Editing a minibinder against a DM2 domain-containing protein

A tryptophan sits on one helix of our target, a DM2 domain-containing protein, offering a broad ring to pack against and a ring nitrogen that can donate a hydrogen bond. The site around it mixes greasy side chains with lysines and arginines.

Target sequence: MAKTTTKSPAKDGAKSADKSTDAAAEKPAKGKKVAAPKAEGAKPNALQQPLKPSPELAAVVGEASLPRGEVVSKVWEYIKKHELQNPENKREILADDKLKKVFGKDKCTMFEMNKHLAAHLKSA

Starting binder, 83 residues: NGLSVTEQAIRLSIAIMNYIELQQQLQRARDALAAGDGGARREIRALRRQMRATLREIGRLEREFPRAVDREERAERRAAHHQ

A model of the two together, with the target as the first chain:
Amino acid sequence: MAKTTTKSPAKDGAKSADKSTDAAAEKPAKGKKVAAPKAEGAKPNALQQPLKPSPELAAVVGEASLPRGEVVSKVWEYIKKHELQNPENKREILADDKLKKVFGKDKCTMFEMNKHLAAHLKSA
Amino acid sequence: NGLSVTEQAIRLSIAIMNYIELQQQLQRARDALAAGDGGARREIRALRRQMRATLREIGRLEREFPRAVDREERAERRAAHHQ
């Protein structure tokens, strides 16, 4: 019989609907972890671990260490900006000079590209 | 079904990289089983289930990709034809 729920309606005072706000992810995490303990086995956040790009990949995505998902996003932004998809087969990437150094060849499929990206990323 | 072609390509790429990681974990679990770690059998079964689920996701994204391309190309032609 406790019947007093004037709990109410959410009020979302969303403000500054400003676009292009970088509310995001770019945090200069402070703290230099030196010997993080290693717990082997199934890592729950393997895809969140920051990885350092090789020099070849860094020409495309920058030198900062990034999680795999961000590396993938930056590579696809580059591909789209430079129109590197084959217009007759959007699954095929036609490498420019920078991507040739990452792929080791003039073109590859999206599937092959991801194998090359994984090979060019190392634990930071 | 509202995702751009680029967003779908990113999702497909992430699923493929997950599959590559699972293959490496499966190889380590097989090596552990050969070295006498009996607990690795449960891990191998779990990894194989995850790999099958990831392959289904890859297949679904590959089927959706050409449809997304086709929709974007039609939308671009409509916008250009409008003037």
């Amino acid at each position: 019989m406790a019947k007093t729920t004037t709990k109410s309606p959410a009020k979302d005072g969303a403000k500054s609907a400003d676009k292009s706000t970088d509310a995001a992810a770019e945090k200069p995490a402070k703290g230099k972890k030196v010997a993080a303990p290693k717990a082997e086995g199934a890592k729950p956040n393997a895809l969140q671990q920051p990885l350092k790009p090789s020099p070849e990949l860094a020409a495309v995505v920058g030198e900062a260490s990034l999680p795999r998902g961000e590396v993938v996003s930056k590579v696809w932004e580059y591909i789209k900006k430079h129109e590197l998809q084959n217009p007759e087969n959007k699954r095929e990437i036609l490498a420019d000079d920078k991507l040739k150094k990452v792929f080791g060849k003039d073109k590859c499929t999206m599937f092959e590209m991801n194998k090359h990206l994984a090979a060019h990323l190392k634990s930071a | 079904n509202g995702l751009s072609v680029t967003e779908q390509a990113i999702r497909l790429s992430i699923a493929i990289m997950n599959y590559i990681e699972l293959q490496q974990q499966l190889q380590r679990a097989r090596d552990a089983l050969a070295a006498g770690d009996g607990g690795a059998r449960r891990e191998i079964r779990a990894l194989r289930r995850q790999m099958r689920a990831t392959l289904r996701e890859i297949g679904r994204l590959e089927r959706e990709f050409p449809r997304a391309v086709d929709r974007e190309e039609r939308a671009e032609r409509r916008a250009a034809h409008h003037q």

The binder's first helix lies against target residues including Val72, Trp76, Met110 and Asn114, while its second reaches a target loop carrying Lys90 and Arg91. All structures and binding changes here are a model's predictions, not measurements. Each trial edits the current lead, meaning the best binder so far, and is compared with it.

Q: In which direction do Met17→Ala, Ile20→Trp and Glu21→Met push predicted binding?

A: Downward. In the lead, Met17 rests on the target's Arg68, Asn114 and Ala118, Ile20 meets its Lys115, and Glu21 only grazes the surface. The variant cannot be placed reliably, so its contacts are unknown and no single edit takes the blame.

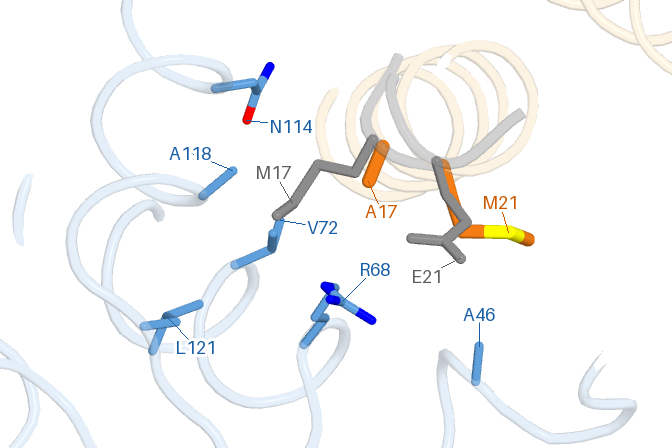
Met17→Ala and Glu21→Met overlaid on the earlier pose near target Arg68, Asn114 and Ala118, with old side chains gray, new ones orange and target residues blue. Dashes in these pictures mark polar contacts in a single prediction; the description keeps to bonds found in a majority of the models.

Q: Do Ser13→Val and Ile16→Glu make this a better binder?

A: No, a far worse one, by prediction, with no dependable pose. Ser13 hydrogen-bonds to target Trp76 and Asn114, and Ile16 lies against target Phe111 and Asn114. Valine has no hydroxyl, and glutamate brings charge to a greasy spot, so either could be responsible.

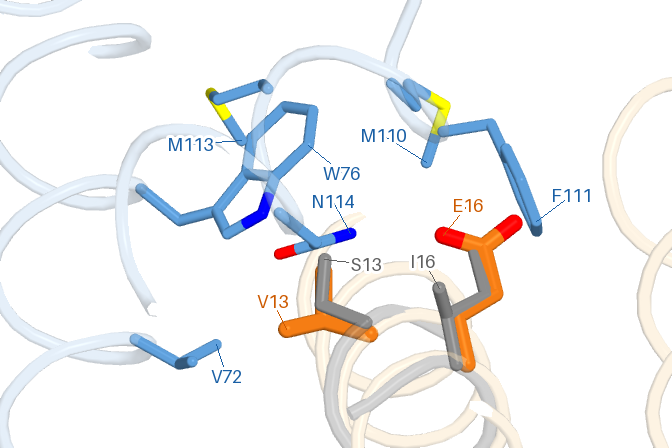
Ser13→Val and Ile16→Glu overlaid on the earlier pose, with target Trp76, Phe111 and Asn114.

Q: True or false: the variant with Glu62→Gln and Phe65→His binds less tightly than the current lead.

A: True, it is predicted to bind less tightly. Glu62 has a backbone hydrogen bond with target Arg91, and Phe65 nestles against target Lys90, Arg91 and Met110. The smaller, more polar histidine may fill that space poorly, but the variant's placement is too uncertain to tell.

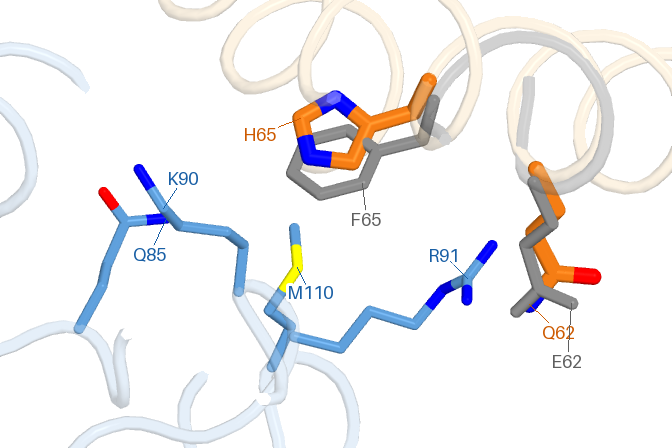
Glu62→Gln and Phe65→His overlaid on the earlier pose, with target Lys90, Arg91 and Met110.

Q: If the binder carried Ala9→Pro and Arg42→Ala, would its binding get stronger?

A: No, it is expected to weaken instead, and no clear pose emerges. Ala9 touches target Trp76 and Met110, whereas Arg42 has no lasting contact. Proline may distort the first helix, though its effect is not isolated here.

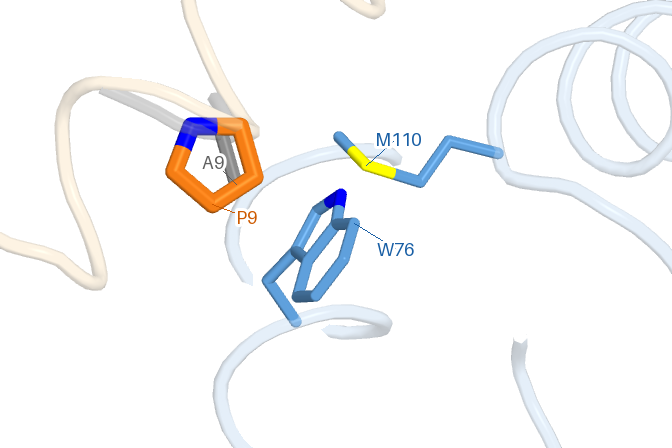
Ala9→Pro overlaid on the earlier pose, with target Trp76 and Met110.

Q: Should Phe65→Glu be considered a gain-of-binding variant?

A: No, it loses a great deal of predicted binding, and the model cannot settle on a pose. A negative charge might seem suited to target Lys90 and Arg91. Their side chains have long hydrocarbon stems, however, and together with target Met110 these probably prefer a ring.

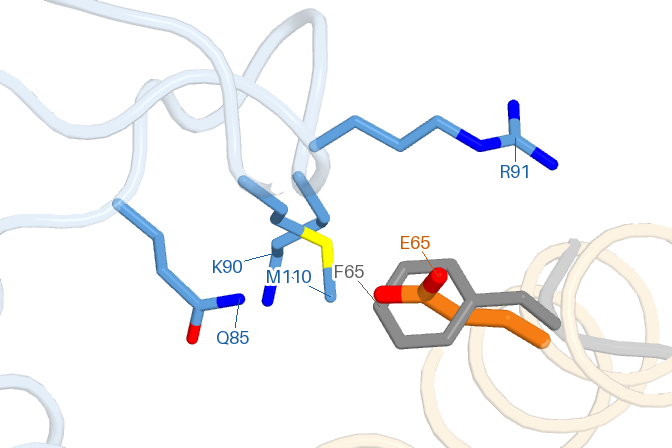
Phe65→Glu overlaid on the earlier pose, with target Lys90, Arg91 and Met110.

Q: Is the effect of Met17→Ala alone on affinity positive, negative, or null?

A: Negative, in the model. The binder shifts, and alanine keeps the contact with target Arg68 but loses those with Asn114 and Ala118. Methionine's length seems useful for spanning these target helices.

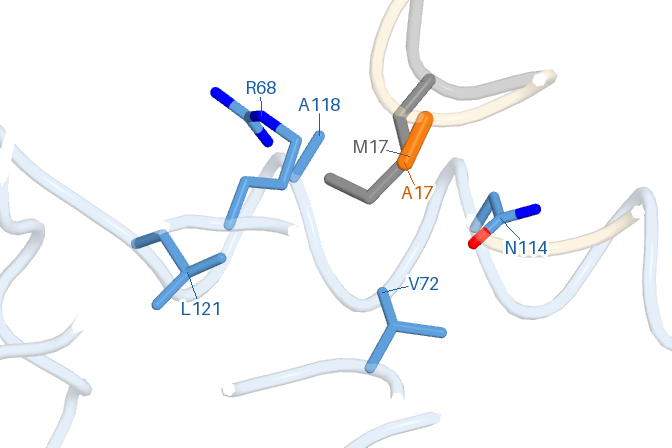
Met17→Ala with target Arg68, Asn114 and Ala118.

Q: In which direction does Val69→Leu push binding?

A: Nowhere; predicted binding stays about where it was, and the lead is unchanged. Leucine leans on target Lys90 as valine does. The pose shifts and binder Leu12 picks up target Phe111, with no evident benefit.

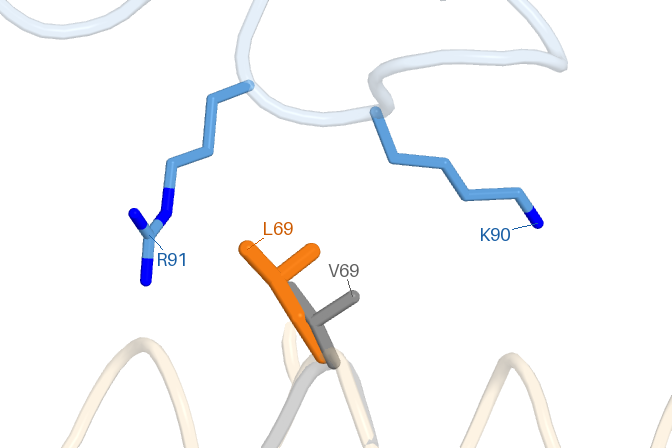
Val69→Leu near target Lys90 and Arg91, with the old binder overlaid on the new pose.

Q: Do Ile16→Met and Asn18→Leu make this a better binder?

A: Yes, a far better one by prediction, and both edits enter the current lead. Met16 keeps isoleucine's contacts with target Phe111 and Asn114 and adds Met110. As the pose adjusts, binder Ile20 also reaches target Phe111 and Asn114. Position 18, meanwhile, gives up its contact with target Leu47. The flexible methionine probably fits this patch better than branched isoleucine, but the credit belongs to the pair.

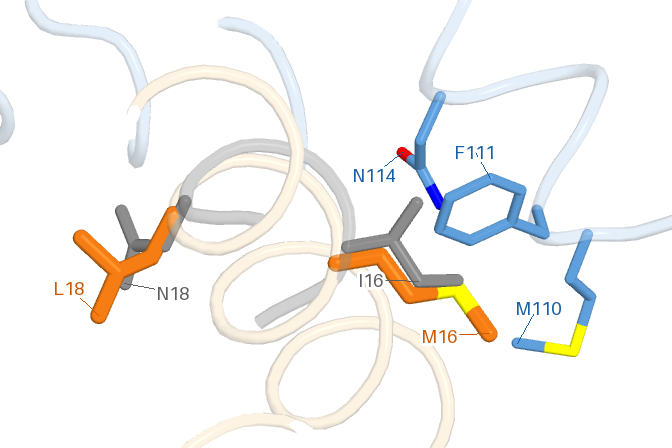
Ile16→Met and Asn18→Leu with target Met110, Phe111 and Asn114, the old binder overlaid on the new pose.

Q: True or false: the variant with Ala9→Phe, Ser13→Val and Glu43→Arg binds less tightly than the current lead.

A: True, far less tightly in the model, which finds no convincing pose. Phenylalanine may crowd target Trp76 where alanine fits, and valine again removes the hydroxyl that bonds to target Trp76 and Asn114. Glu43 has no regular partner on the target.

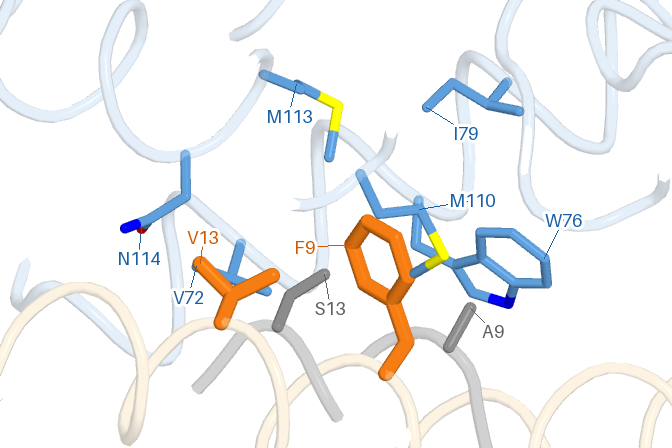
Ala9→Phe and Ser13→Val with target Val72, Trp76 and Asn114.

Q: If the binder carried Ile10→Val, would its binding get stronger?

A: No, it is predicted to weaken sharply. Ile10 covers target Val72, Ser73 and Trp76. Valine, one carbon smaller, no longer reaches Ser73, and binder Ile20 loses target Phe111. A small gap here may loosen packing farther along the helix.

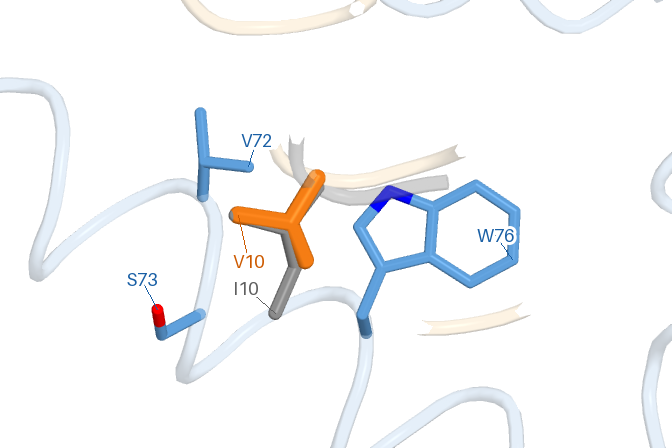
Ile10→Val with target Val72, Ser73 and Trp76.

Q: Should the combination of Ile14→Lys, Gly39→Ala and Leu55→Arg be considered a gain-of-binding variant?

A: Yes, it gains predicted binding and becomes the current lead. Lys14 stays against target Gly69 and Val72 but lets go of Leu47, and in the shifted pose binder Phe65 loses target Met110. Positions 39 and 55 have no consistent target contact before or after. The contacts do not explain the gain; alanine's preference for helices might help, but that is a guess.

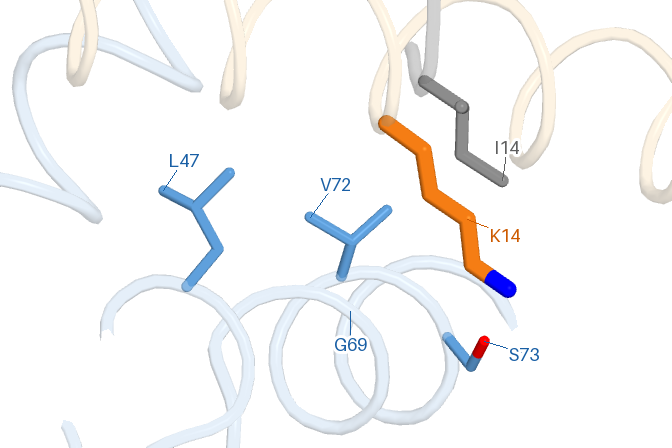
Ile14→Lys with target Leu47, Gly69 and Val72.

Q: Is the joint effect of Ile10→Val, Leu12→Phe and Met17→Glu on affinity positive, negative, or null?

A: Strongly negative, as computed, with the pose left unresolved. Valine at position 10 has already proved costly alone. In addition, Leu12 grows bulkier beside target Met110, and a charge replaces the methionine lying across target Arg68, Val72, Asn114 and Ala118. Their shares of the loss cannot be separated.

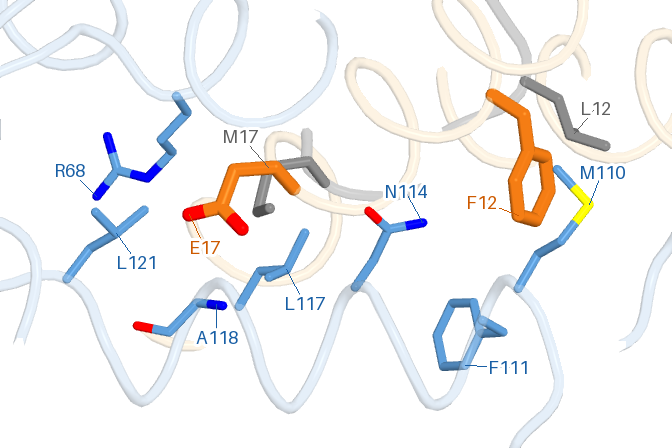
Leu12→Phe and Met17→Glu overlaid on the earlier pose, with target Arg68, Met110, Asn114 and Ala118.

Q: In which direction do Ser13→Glu, Ile20→Leu and Ala53→Thr push predicted binding?

A: Steeply downward. Glu13 presses against target Val72, Trp76 and Met110 but lacks serine's hydrogen bonds. Leu20 merely brushes target Asn114, where isoleucine covers Phe111, Asn114 and Lys115. Binder Met16 also loses target Met110, and binder Tyr19 loses target Phe111. Position 53 stays out of the interface, so the other edits are the likelier causes.

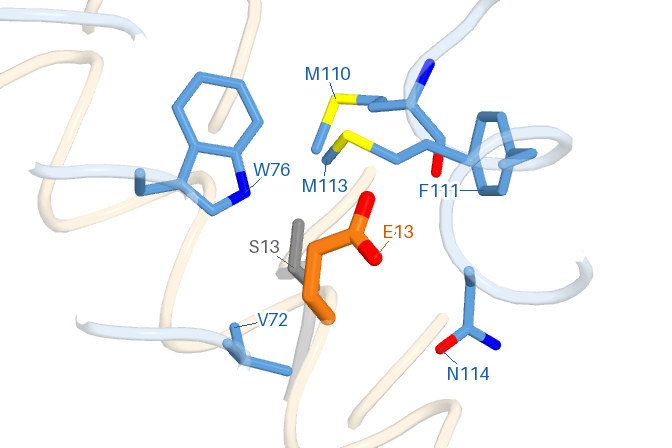
Ser13→Glu with target Val72, Trp76, Met110 and Asn114.

Q: Does Ala9→Val make this a better binder?

A: No, the model makes it a far worse one. Valine keeps target Trp76 and adds Met110, but the binder moves. Its Ile20, Glu62 and Phe65 gain target Ala118, Phe111 and Met110, respectively, while its Ile10, Met16 and Tyr19 lose target Ser73, Met110 and Phe111. The extra bulk probably levers the helix out of a better fit, and the new contacts do not compensate.

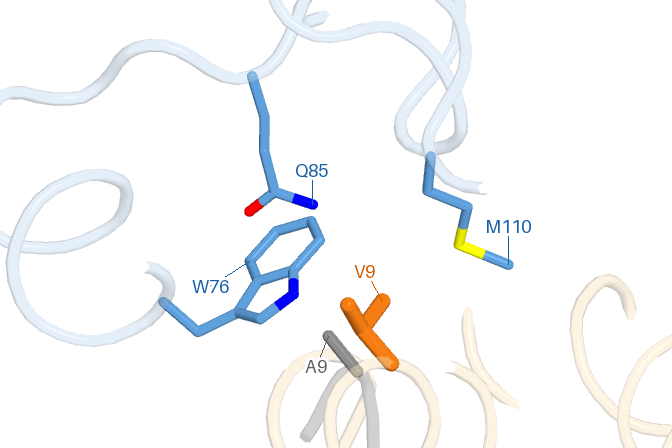
Ala9→Val with target Trp76, Gln85 and Met110.

Q: True or false: the Phe65→Asp variant binds less tightly than the current lead.

A: True, it is predicted to bind far less tightly, and it has no trustworthy pose. In this lead the ring rests on target Lys90 and Arg91. As with glutamate, an opposite charge apparently cannot replace that packing.

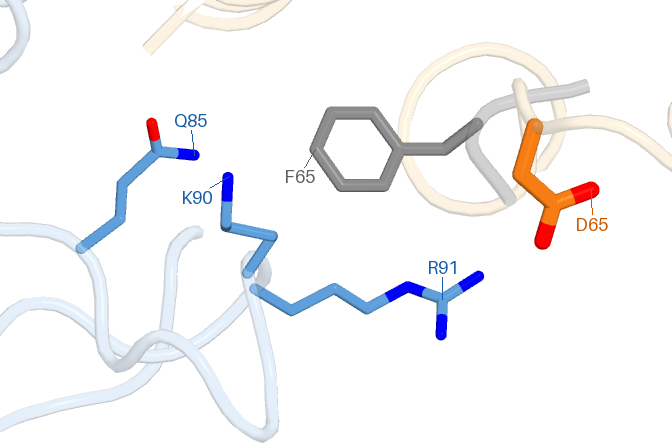
Phe65→Asp overlaid on the earlier pose, with target Gln85, Lys90 and Arg91.

Q: If the binder carried Ile10→Tyr and Phe65→Glu, would its binding get stronger?

A: No, it is expected to weaken greatly, and its placement is uncertain. Tyrosine may be too large for isoleucine's spot against target Ser73 and Trp76. However, taking the ring at 65 away from target Lys90 and Arg91 could explain the loss by itself.

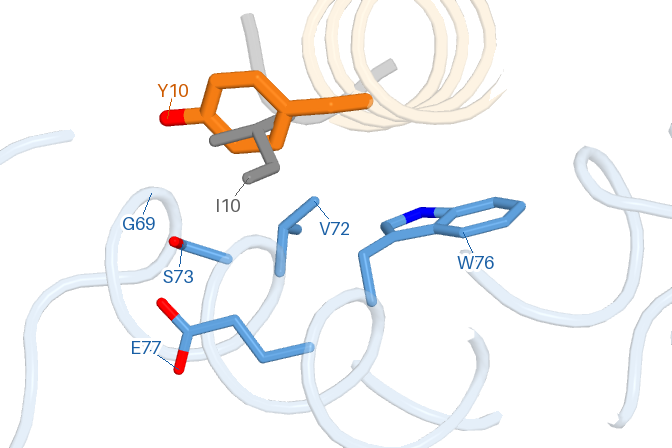
Ile10→Tyr with target Val72, Ser73 and Trp76.

Q: Should Pro66→Asp be considered a gain-of-binding variant?

A: Yes, it gains predicted binding and is carried forward. Proline hardly reaches target Arg91, whereas aspartate forms a salt bridge with it. Binder Glu62 trades its backbone hydrogen bond with that arginine for packing, and binder Phe65 regains target Met110. An acid probably helps here because it adds a charge pair while leaving the neighboring ring in place. Removing proline may also ease the helix.

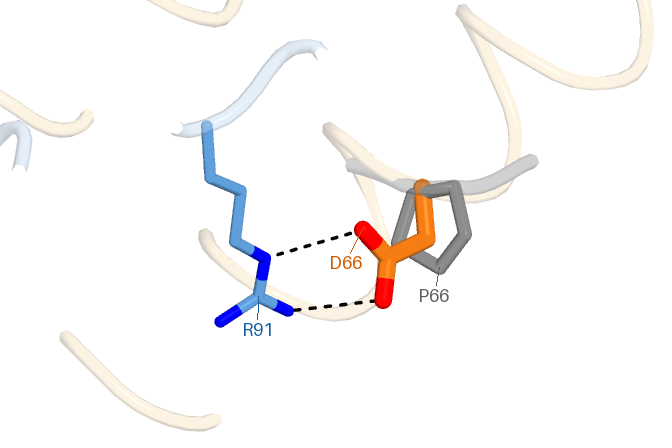
Pro66→Asp with target Arg91.

That variant is the best design overall and is predicted to bind far better than the start. It carries Ile14→Lys, Ile16→Met, Asn18→Leu, Gly39→Ala, Leu55→Arg and Pro66→Asp.

Final sequence: NGLSVTEQAIRLSKAMMLYIELQQQLQRARDALAAGDGAARREIRALRRQMRATRREIGRLEREFDRAVDREERAERRAAHHQ

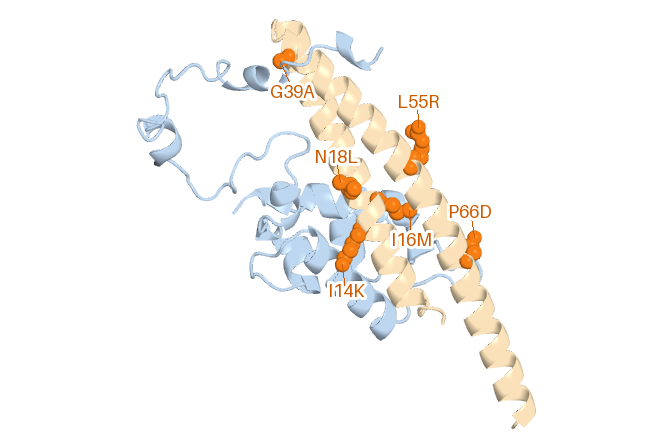
The final complex, with the target pale blue, the binder pale orange and side chains that differ from the start as orange spheres.

Around the target's Trp76, the predictions favor a closely fitted binder helix: a small alanine at 9, a full-length isoleucine at 10, and a serine at 13 that hydrogen-bonds to target Trp76 and Asn114. Farther along they favor long hydrophobic side chains, with Met16 on target Met110 and Phe111, Met17 stretching from target Arg68 to Ala118, and Ile20 over target Phe111, Asn114 and Lys115. At the target's Lys90 and Arg91 loop, they favor phenylalanine at binder position 65 with an acid beside it at 66.

The clearest things to avoid, by prediction, are enlarging binder position 9, shortening 10 or 17, and swapping the ring at 65 for an acid. Replacing Ser13 also looks risky, although it is only ever changed alongside other edits. Against this target, charge pairing appears to work best when the hydrophobic packing next to it stays intact.